Mutating a nanobody against a plant leucine-rich repeat protein

A lone tryptophan sat on a helix at the binding site, which was otherwise made of loops and a short strand. The target was a leucine-rich repeat-containing N-terminal plant-type domain-containing protein from Pentapetalae, possibly just one domain of it, and the binder was a 124-residue nanobody.

Target sequence: MFQFDISKVKVSKTVNLLDLNHNGITGSIPVQWTQLSLQSFNASYNRLCGPIPKGGDLQRFDAYAYLHNKCLCGAPLQRCK

Starting binder: QVQLVESGGGLVQAGGSLRLSCAASERLSSSYAVGWFRQAPGKEREFVAAIQLVFDVTDYADSVKGRFTISRDNNKNTISLQMNSLKPEDTAVYYCAAARKFTLRYTPERFAHWGQGTQVTVSS

Predicted starting complex, target first:
């Protein structure tokens, strides 16, 4: 399986669906993704870490979208320490 | 139903170049990954290259890195594979394939749509 660090990945602002589950993706969710108008998001079952960025739509998705990662924190998950 | 058609195969001398094209019957959504696989006689189908349409990110098999380049034509439903510095061991039927979901596992089972294949023969 190929290694993929998502920390600096950019997407077009027209993207409204990101289904990335079950891919072993590493890194942290880019703050720039708060500028997307996401209708659907799933990052579960990866190896992501760090705070879920505040703003935009990211913290409004169900916790299921973030479960089974290495060390994600912040709404909708538990607070970051 | 998405249909994929490969073109551009043929006979080329070692050290030469070919450009393969994969035409999709309809615009693929950004959630698709598109890849090239190849199969030599008596061997299993193996991964060559892929592009993740949502991120425009490419991956390559180690055996082709630096020689092959996968790209997307922004104005067409076409994915191309530029093959440079070709070797006799690159001889195979090349298949275009698409996965409906983002995947970093480039195995044939992950890809739902397949073209018919195009023959590439590299002479020594």
């Amino acid at each position: 399986m190929f290694q993929f660090d998502i920390s600096k990945v950019k997407v077009s602002k027209t993207v409204n669906l990101l289904d990335l589950n079950h891919n072993g993706i590493t890194g942290s969710i880019p703050v720039q993704w708060t500028q997307l108008s996401l209708q659907s998001f799933n990052a579960s079952y990866n190896r992501l870490c760090g705070p879920i960025p505040k703003g935009g739509d990211l913290q409004r998705f169900d916790a299921y979208a973030y479960l089974h990662n290495k060390c994600l924190c912040g709404a909708p998950l538990q607070r970051c320490k | 139903q998405v249909q994929l058609v490969e073109s551009g195969g043929g006979l080329v001398q070692a050290g030469g170049s070919l450009r393969l094209s994969c035409a999709a019957s309809e615009r693929l959504s950004s959630s698709y990954a598109v890849g090239w696989f190849r199969q030599a006689p008596g061997k299993e189908r193996e991964f060559v290259a892929a592009i993740q349409l949502v991120f425009d990110v490419t991956d390559y098999a180690d055996s082709v890195k630096g020689r092959f380049t996968i790209s997307r034509d922004n104005n067409k439903n076409t994915i191309s594979l530029q093959m440079n510095s070709l070797k006799p061991e690159d001889t195979a039927v090349y298949y275009c394939a698409a996965a409906r979901k983002f995947t970093l596992r480039y195995t044939p089972e992950r890809f739902a749509h397949w073209g018919q294949g195009t023959q590439v023969t590299v002479s020594s």

All structures and binding changes here were computed, and none was measured at the bench. Numbering runs sequentially along each chain and follows no antibody scheme.

The first variant combined S31L in CDR1 with D59F in CDR2. S31 had grazed target L17, and D59 had rested against target F2. The variant was predicted to bind better and became the running best. L31 held no steady contact, while F59 reached both target F2 and F4. An aromatic ring plausibly suited these phenylalanines better than a carboxylate, though neither mutation was tested alone.

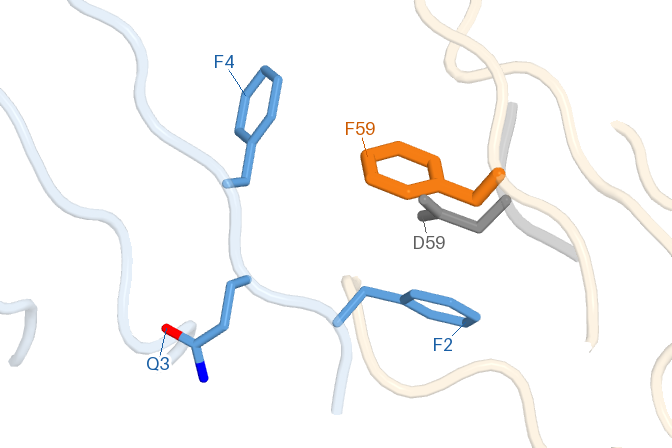
D59F beside target F2, Q3 and F4, with the old side chain gray, the new one orange and target residues blue. Dashes in these pictures mark polar contacts in a single prediction; the description keeps to bonds found in a majority of the models.

Next came S30Y in CDR1 and T103D in CDR3. S30 had no lasting contact, and T103 only brushed target N23. This variant was predicted to bind more tightly than the running best, and both mutations were kept. Neither new side chain added a contact, but binder R105 gained a hydrogen bond to the backbone of target H22, so the benefit may have been indirect.

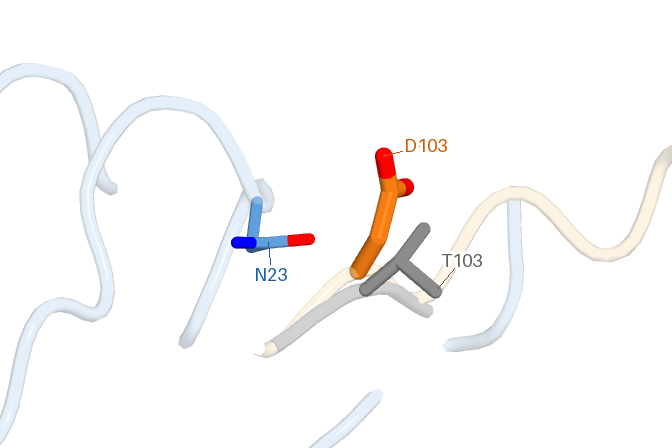
T103D beside target N23.

F55Y was paired with R105Y. F55, in CDR2, had nestled among target F4, V9, V11, L20 and W33, while R105, in CDR3, lay against target M1 and bonded to H22. Predicted binding was severely impaired, and the binder could not be placed reliably. A hydroxyl in that greasy pocket may have been costly, as may the loss of the arginine.

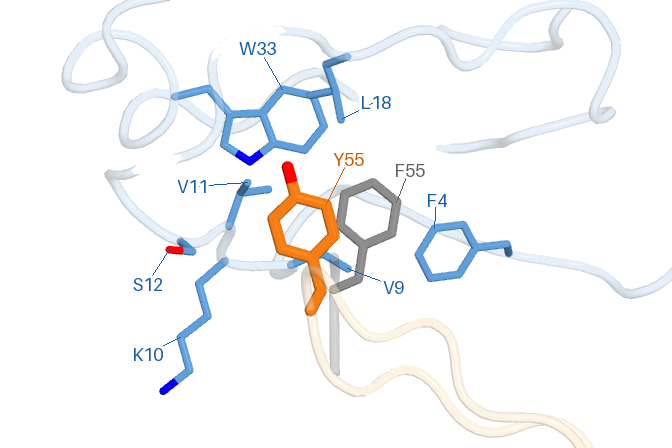
F55Y laid onto the earlier design's pose, among target F4, V9, K10, V11, S12, L18 and W33.

D103Q and R105H replaced the aspartate skimming target N23 and the arginine touching target M1 and H22. The pair was predicted to be a major setback. Q103 still skimmed N23, and H105 kept M1 but lost the H22 bond. Histidine's shorter reach may have mattered, although the contacts changed little for so large a drop.

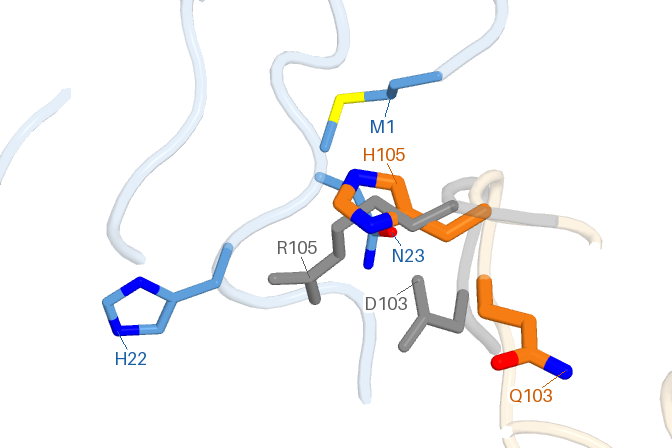
R105H and D103Q near target M1, H22 and N23.

F55L and F59L exchanged the CDR2 rings in the target's W33 pocket and on its F2 and F4. In the prediction, this binder fell far short of the running best. No trustworthy pose emerged. Leucine kept the hydrophobic character, so ring shape may have counted at one or both positions.

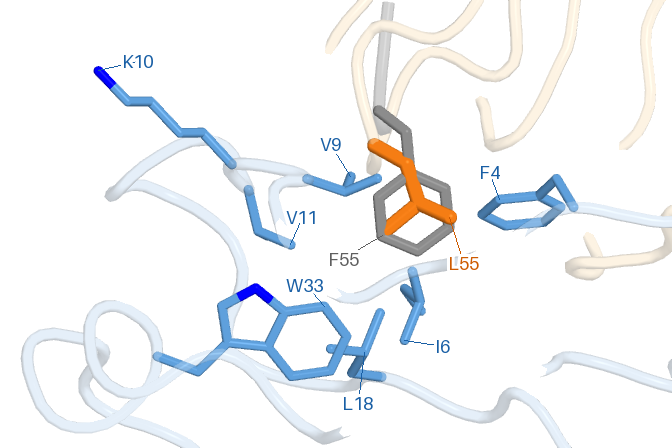
F55L among target F4, I6, V9, K10, V11, L18 and W33.

F55W and D103I changed the pocket phenylalanine and the aspartate at the edge of target N23. This binder was expected to bind far less avidly than the running best. Its position was uncertain. The indole may have fitted the pocket poorly, or isoleucine may have disturbed CDR3.

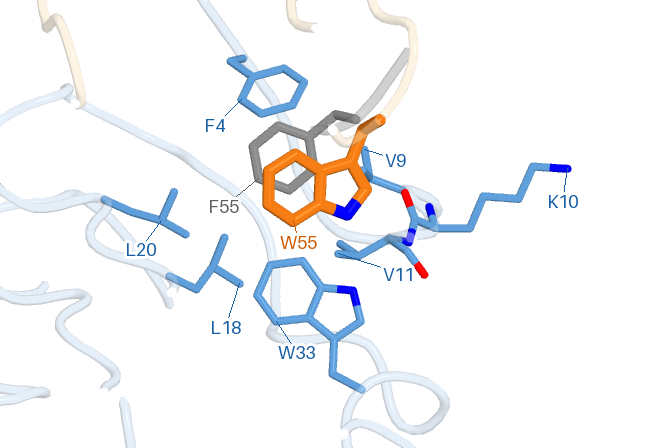
F55W laid onto the earlier design's pose, among target F4, V9, K10, V11, L18, L20 and W33.

F59L, F102L and R105N followed. F59 had covered target F2 and F4, and R105 had met M1 and H22. F102, in CDR3, had lain against target F4, L20, N23 and I25, its backbone bonding to N23. The variant was computed to bind much worse, and no dependable complex was found. All three side chains shrank, which presumably reduced the buried surface.

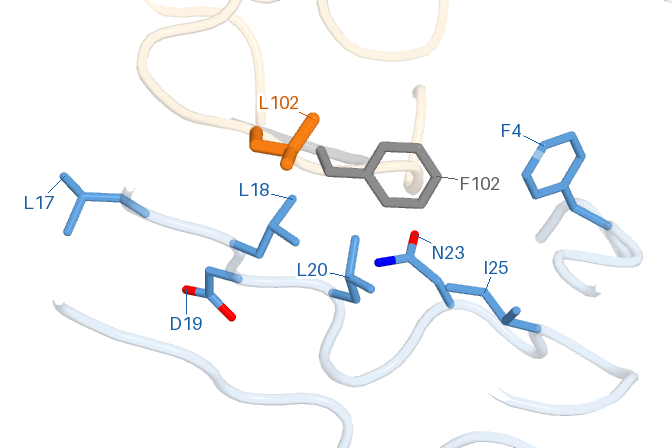
F102L among target F4, L17, L18, D19, L20, N23 and I25.

F59D and D103T restored starting residues beside target F2 and F4 and beside N23, while R105S removed the arginine at M1 and H22. The variant was predicted to bind far less tightly than the running best. It had no well-defined pose. The reversions may have undone earlier gains, and serine probably lacked the arginine's reach.

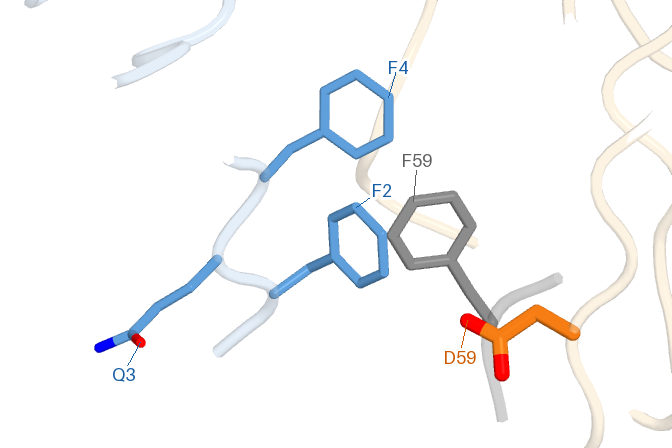
F59D beside target F2, Q3 and F4.

A33T, Q52A and A99N changed one residue in each CDR, none in steady contact with the target. Predicted binding improved, and all three were carried forward. The new residues also stayed clear of the target, but binder Y30 now leaned on target V15 and hydrogen-bonded to the side chain and backbone of N16. Binder Y32 lost a bond to the target's L17 backbone. The mutations may have repositioned the loops from behind the interface.

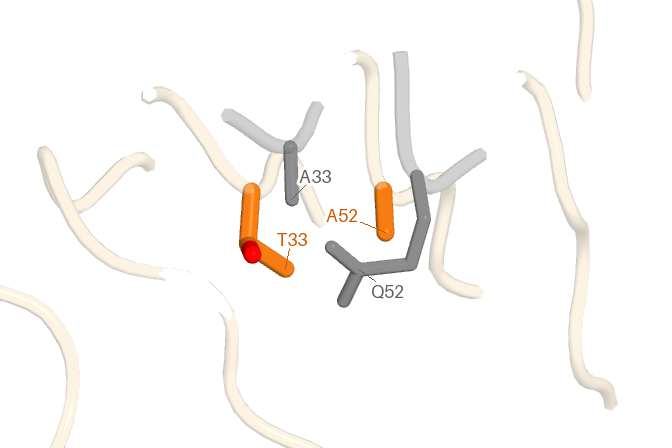
A33T and Q52A, with no target residue close enough to be drawn.

F59I and D103T altered the ring on target F2 and F4 and the aspartate near N23. The prediction marked this as a setback. I59 kept F2 but lost F4, T103 still brushed N23, and binder K101 gained a hydrogen bond to target N21. Isoleucine was perhaps too short to span both rings.

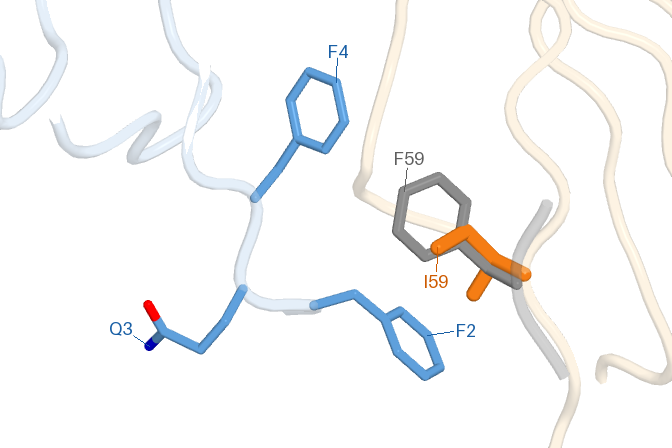
F59I beside target F2, Q3 and F4.

Y30L, V57L and F102T came together. Y30 had touched target V15 and bonded to N16 and the L17 backbone, V57 in CDR2 had touched F4, and F102 had sat among F4, L20, N23 and I25. The modelled binder greatly underperformed the running best and could not be docked with confidence. Leucine has no hydroxyl and threonine offers little nonpolar surface, either of which could have contributed.

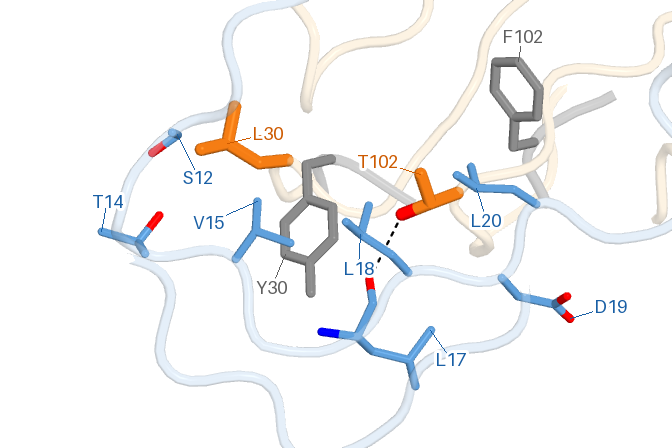
F102T and Y30L near target S12, T14, V15, L17, L18, D19 and L20.

V54I and F59D changed the CDR2 residues resting on target V15 and on F2 and F4. The binder was expected to bind less avidly than the running best. I54 shifted to target L18, D59 kept only F2, and binder L104 lost its backbone bond to F2. Binder K101 gained a salt bridge to target D19 and R105 settled against H22, apparently without making up for the losses.

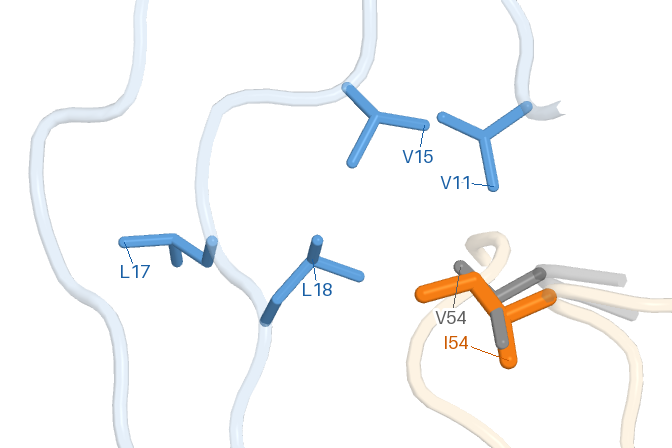
V54I near target V11, V15, L17 and L18.

F55M, F59I and L104E were then combined. F55 had filled the target's W33 pocket, now including L18, and F59 had spanned F2 and F4. L104, in CDR3, had pressed against target F4 and N23, with backbone bonds to F2 and N23. The variant was predicted to bind much worse, and its placement was unreliable. A charge beside F4 was one plausible cause, and the loss of both rings another.

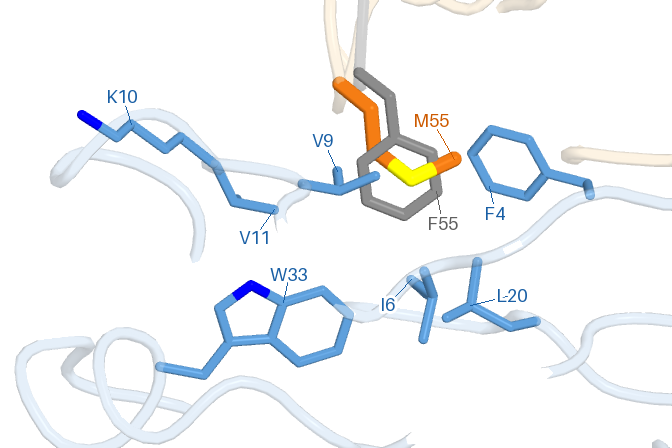
F55M among target F4, I6, V9, K10, V11, L20 and W33.

Y30W, V57P and L104F replaced the tyrosine bonded to target N16 and L17, the valine on F4 and the leucine between F4 and N23. Binding was predicted to be far weaker than for the running best. With no credible pose, the cause stayed open. Larger rings may have crowded the interface, or proline may have bent CDR2.

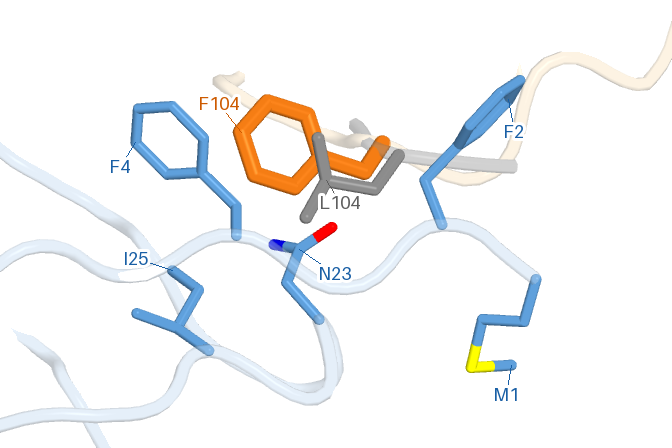
L104F near target M1, F2, F4, N23 and I25.

Y30H, F55L and F59R changed the aromatics at target V15 to L17, in the W33 pocket, and on F2 and F4. Computed binding was badly impaired. H30 kept V15 but lost the hydrogen bonds, L55 let go of V11 and L18, and R59 kept only F2. Binder F47, in the framework, and L104 lost their links to F2, and F102 slipped off F4, suggesting a general loosening.

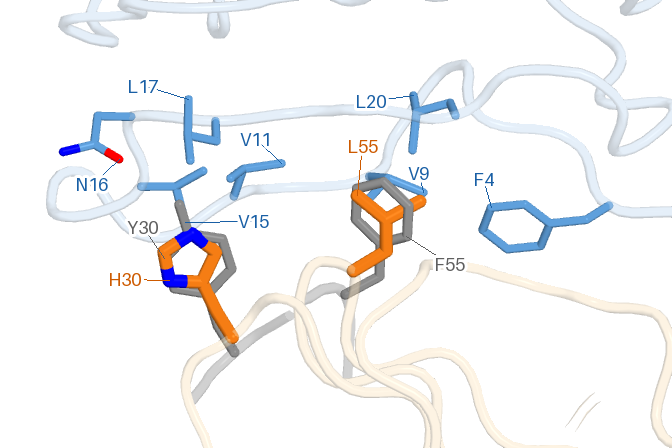
F55L and Y30H near target F4, V9, V11, V15, N16, L17 and L20.

F102N and R105Y replaced the ring among target F4, L20, N23 and I25 and the arginine that by now touched only M1. The pair was expected to be a large step back. N102 kept L20 and made a backbone bond to N23 but lost F4 and I25, while binder L104 lost its bond to F2. Since Y105 still met M1, the small, polar asparagine seemed the likelier cause.

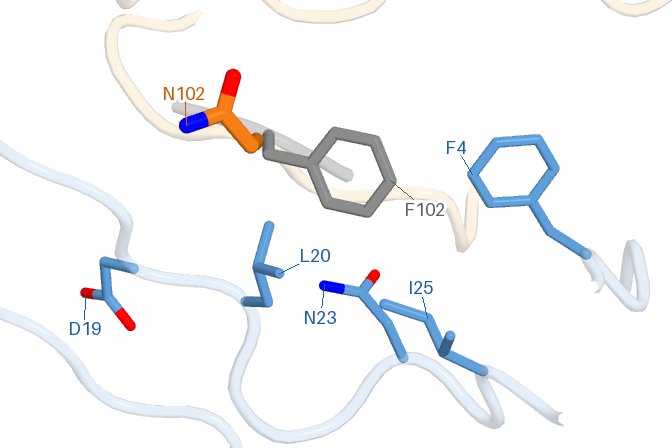
F102N among target F4, D19, L20, N23 and I25.

L104Y and Y106F changed the leucine held against target F2, F4 and N23 and the CDR3 tyrosine resting on F2. The binder trailed the running best by a wide predicted margin. Y104 spread over target F2, Q3, F4, N23 and G24 and bonded to the N23 and G24 backbones, but the backbone pairing with F2 disappeared. F106 still touched F2, while binder L31 lost a contact with target L17. The bulkier residue at 104 may have pushed the paired backbones apart.

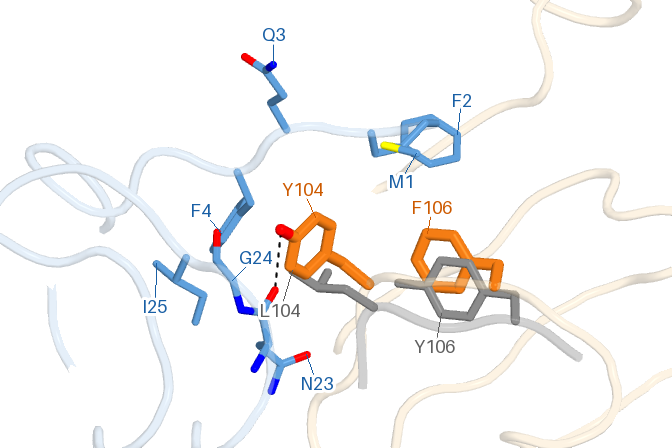
L104Y and Y106F near target M1, F2, Q3, F4, N23, G24 and I25.

F55A and D103E changed the ring in the target's W33 pocket and the aspartate grazing N23. This binder was expected to bind less avidly than the running best. A55 only skimmed target V9, K10 and V11, E103 still grazed N23, and binder V54 lost V15. The emptied pocket probably accounted for the predicted loss. The contacts did not explain why this drop was milder than in the other variants at 55, although each carried different accompanying mutations.

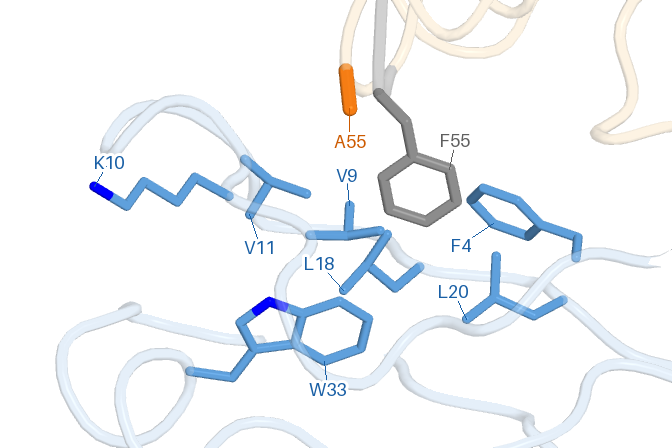
F55A among target F4, V9, K10, V11, L18, L20 and W33.

The best design overall carried S30Y, S31L, A33T, Q52A, D59F, A99N and T103D. It was predicted to bind far better than the start, with a confidently modelled interface.

Final binder: QVQLVESGGGLVQAGGSLRLSCAASERLSYLYTVGWFRQAPGKEREFVAAIALVFDVTFYADSVKGRFTISRDNNKNTISLQMNSLKPEDTAVYYCAANRKFDLRYTPERFAHWGQGTQVTVSS

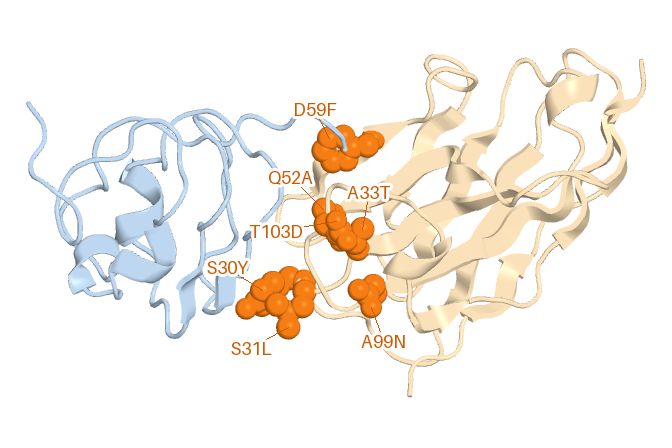
The final complex, with the target pale blue, the binder pale orange and side chains that differ from the start as orange spheres.

The predictions favored a binder that covered the target's hydrophobic surface with well-fitted rings. Phenylalanine was preferred at binder 55 for the pocket of target F4, V9, V11, L18, L20 and W33, at 102 for F4, L20, N23 and I25, and at 59 to span F2 and F4. Binder F47, V57 and Y106 completed the cover around F2 and F4. Leucine at 104 suited the backbone pairing with target F2, tyrosine at 30 supplied hydrogen bonds to N16 and L17, and R105 lay along M1. Residues behind the interface also seemed worth varying.

The predictions disfavored smaller or polar replacements for the three phenylalanines, larger rings at 55, and bulk or charge at 104. Extra polar contacts did not rescue variants that lost hydrophobic fit or backbone pairing. Because every variant carried several mutations, each preference remained an inference.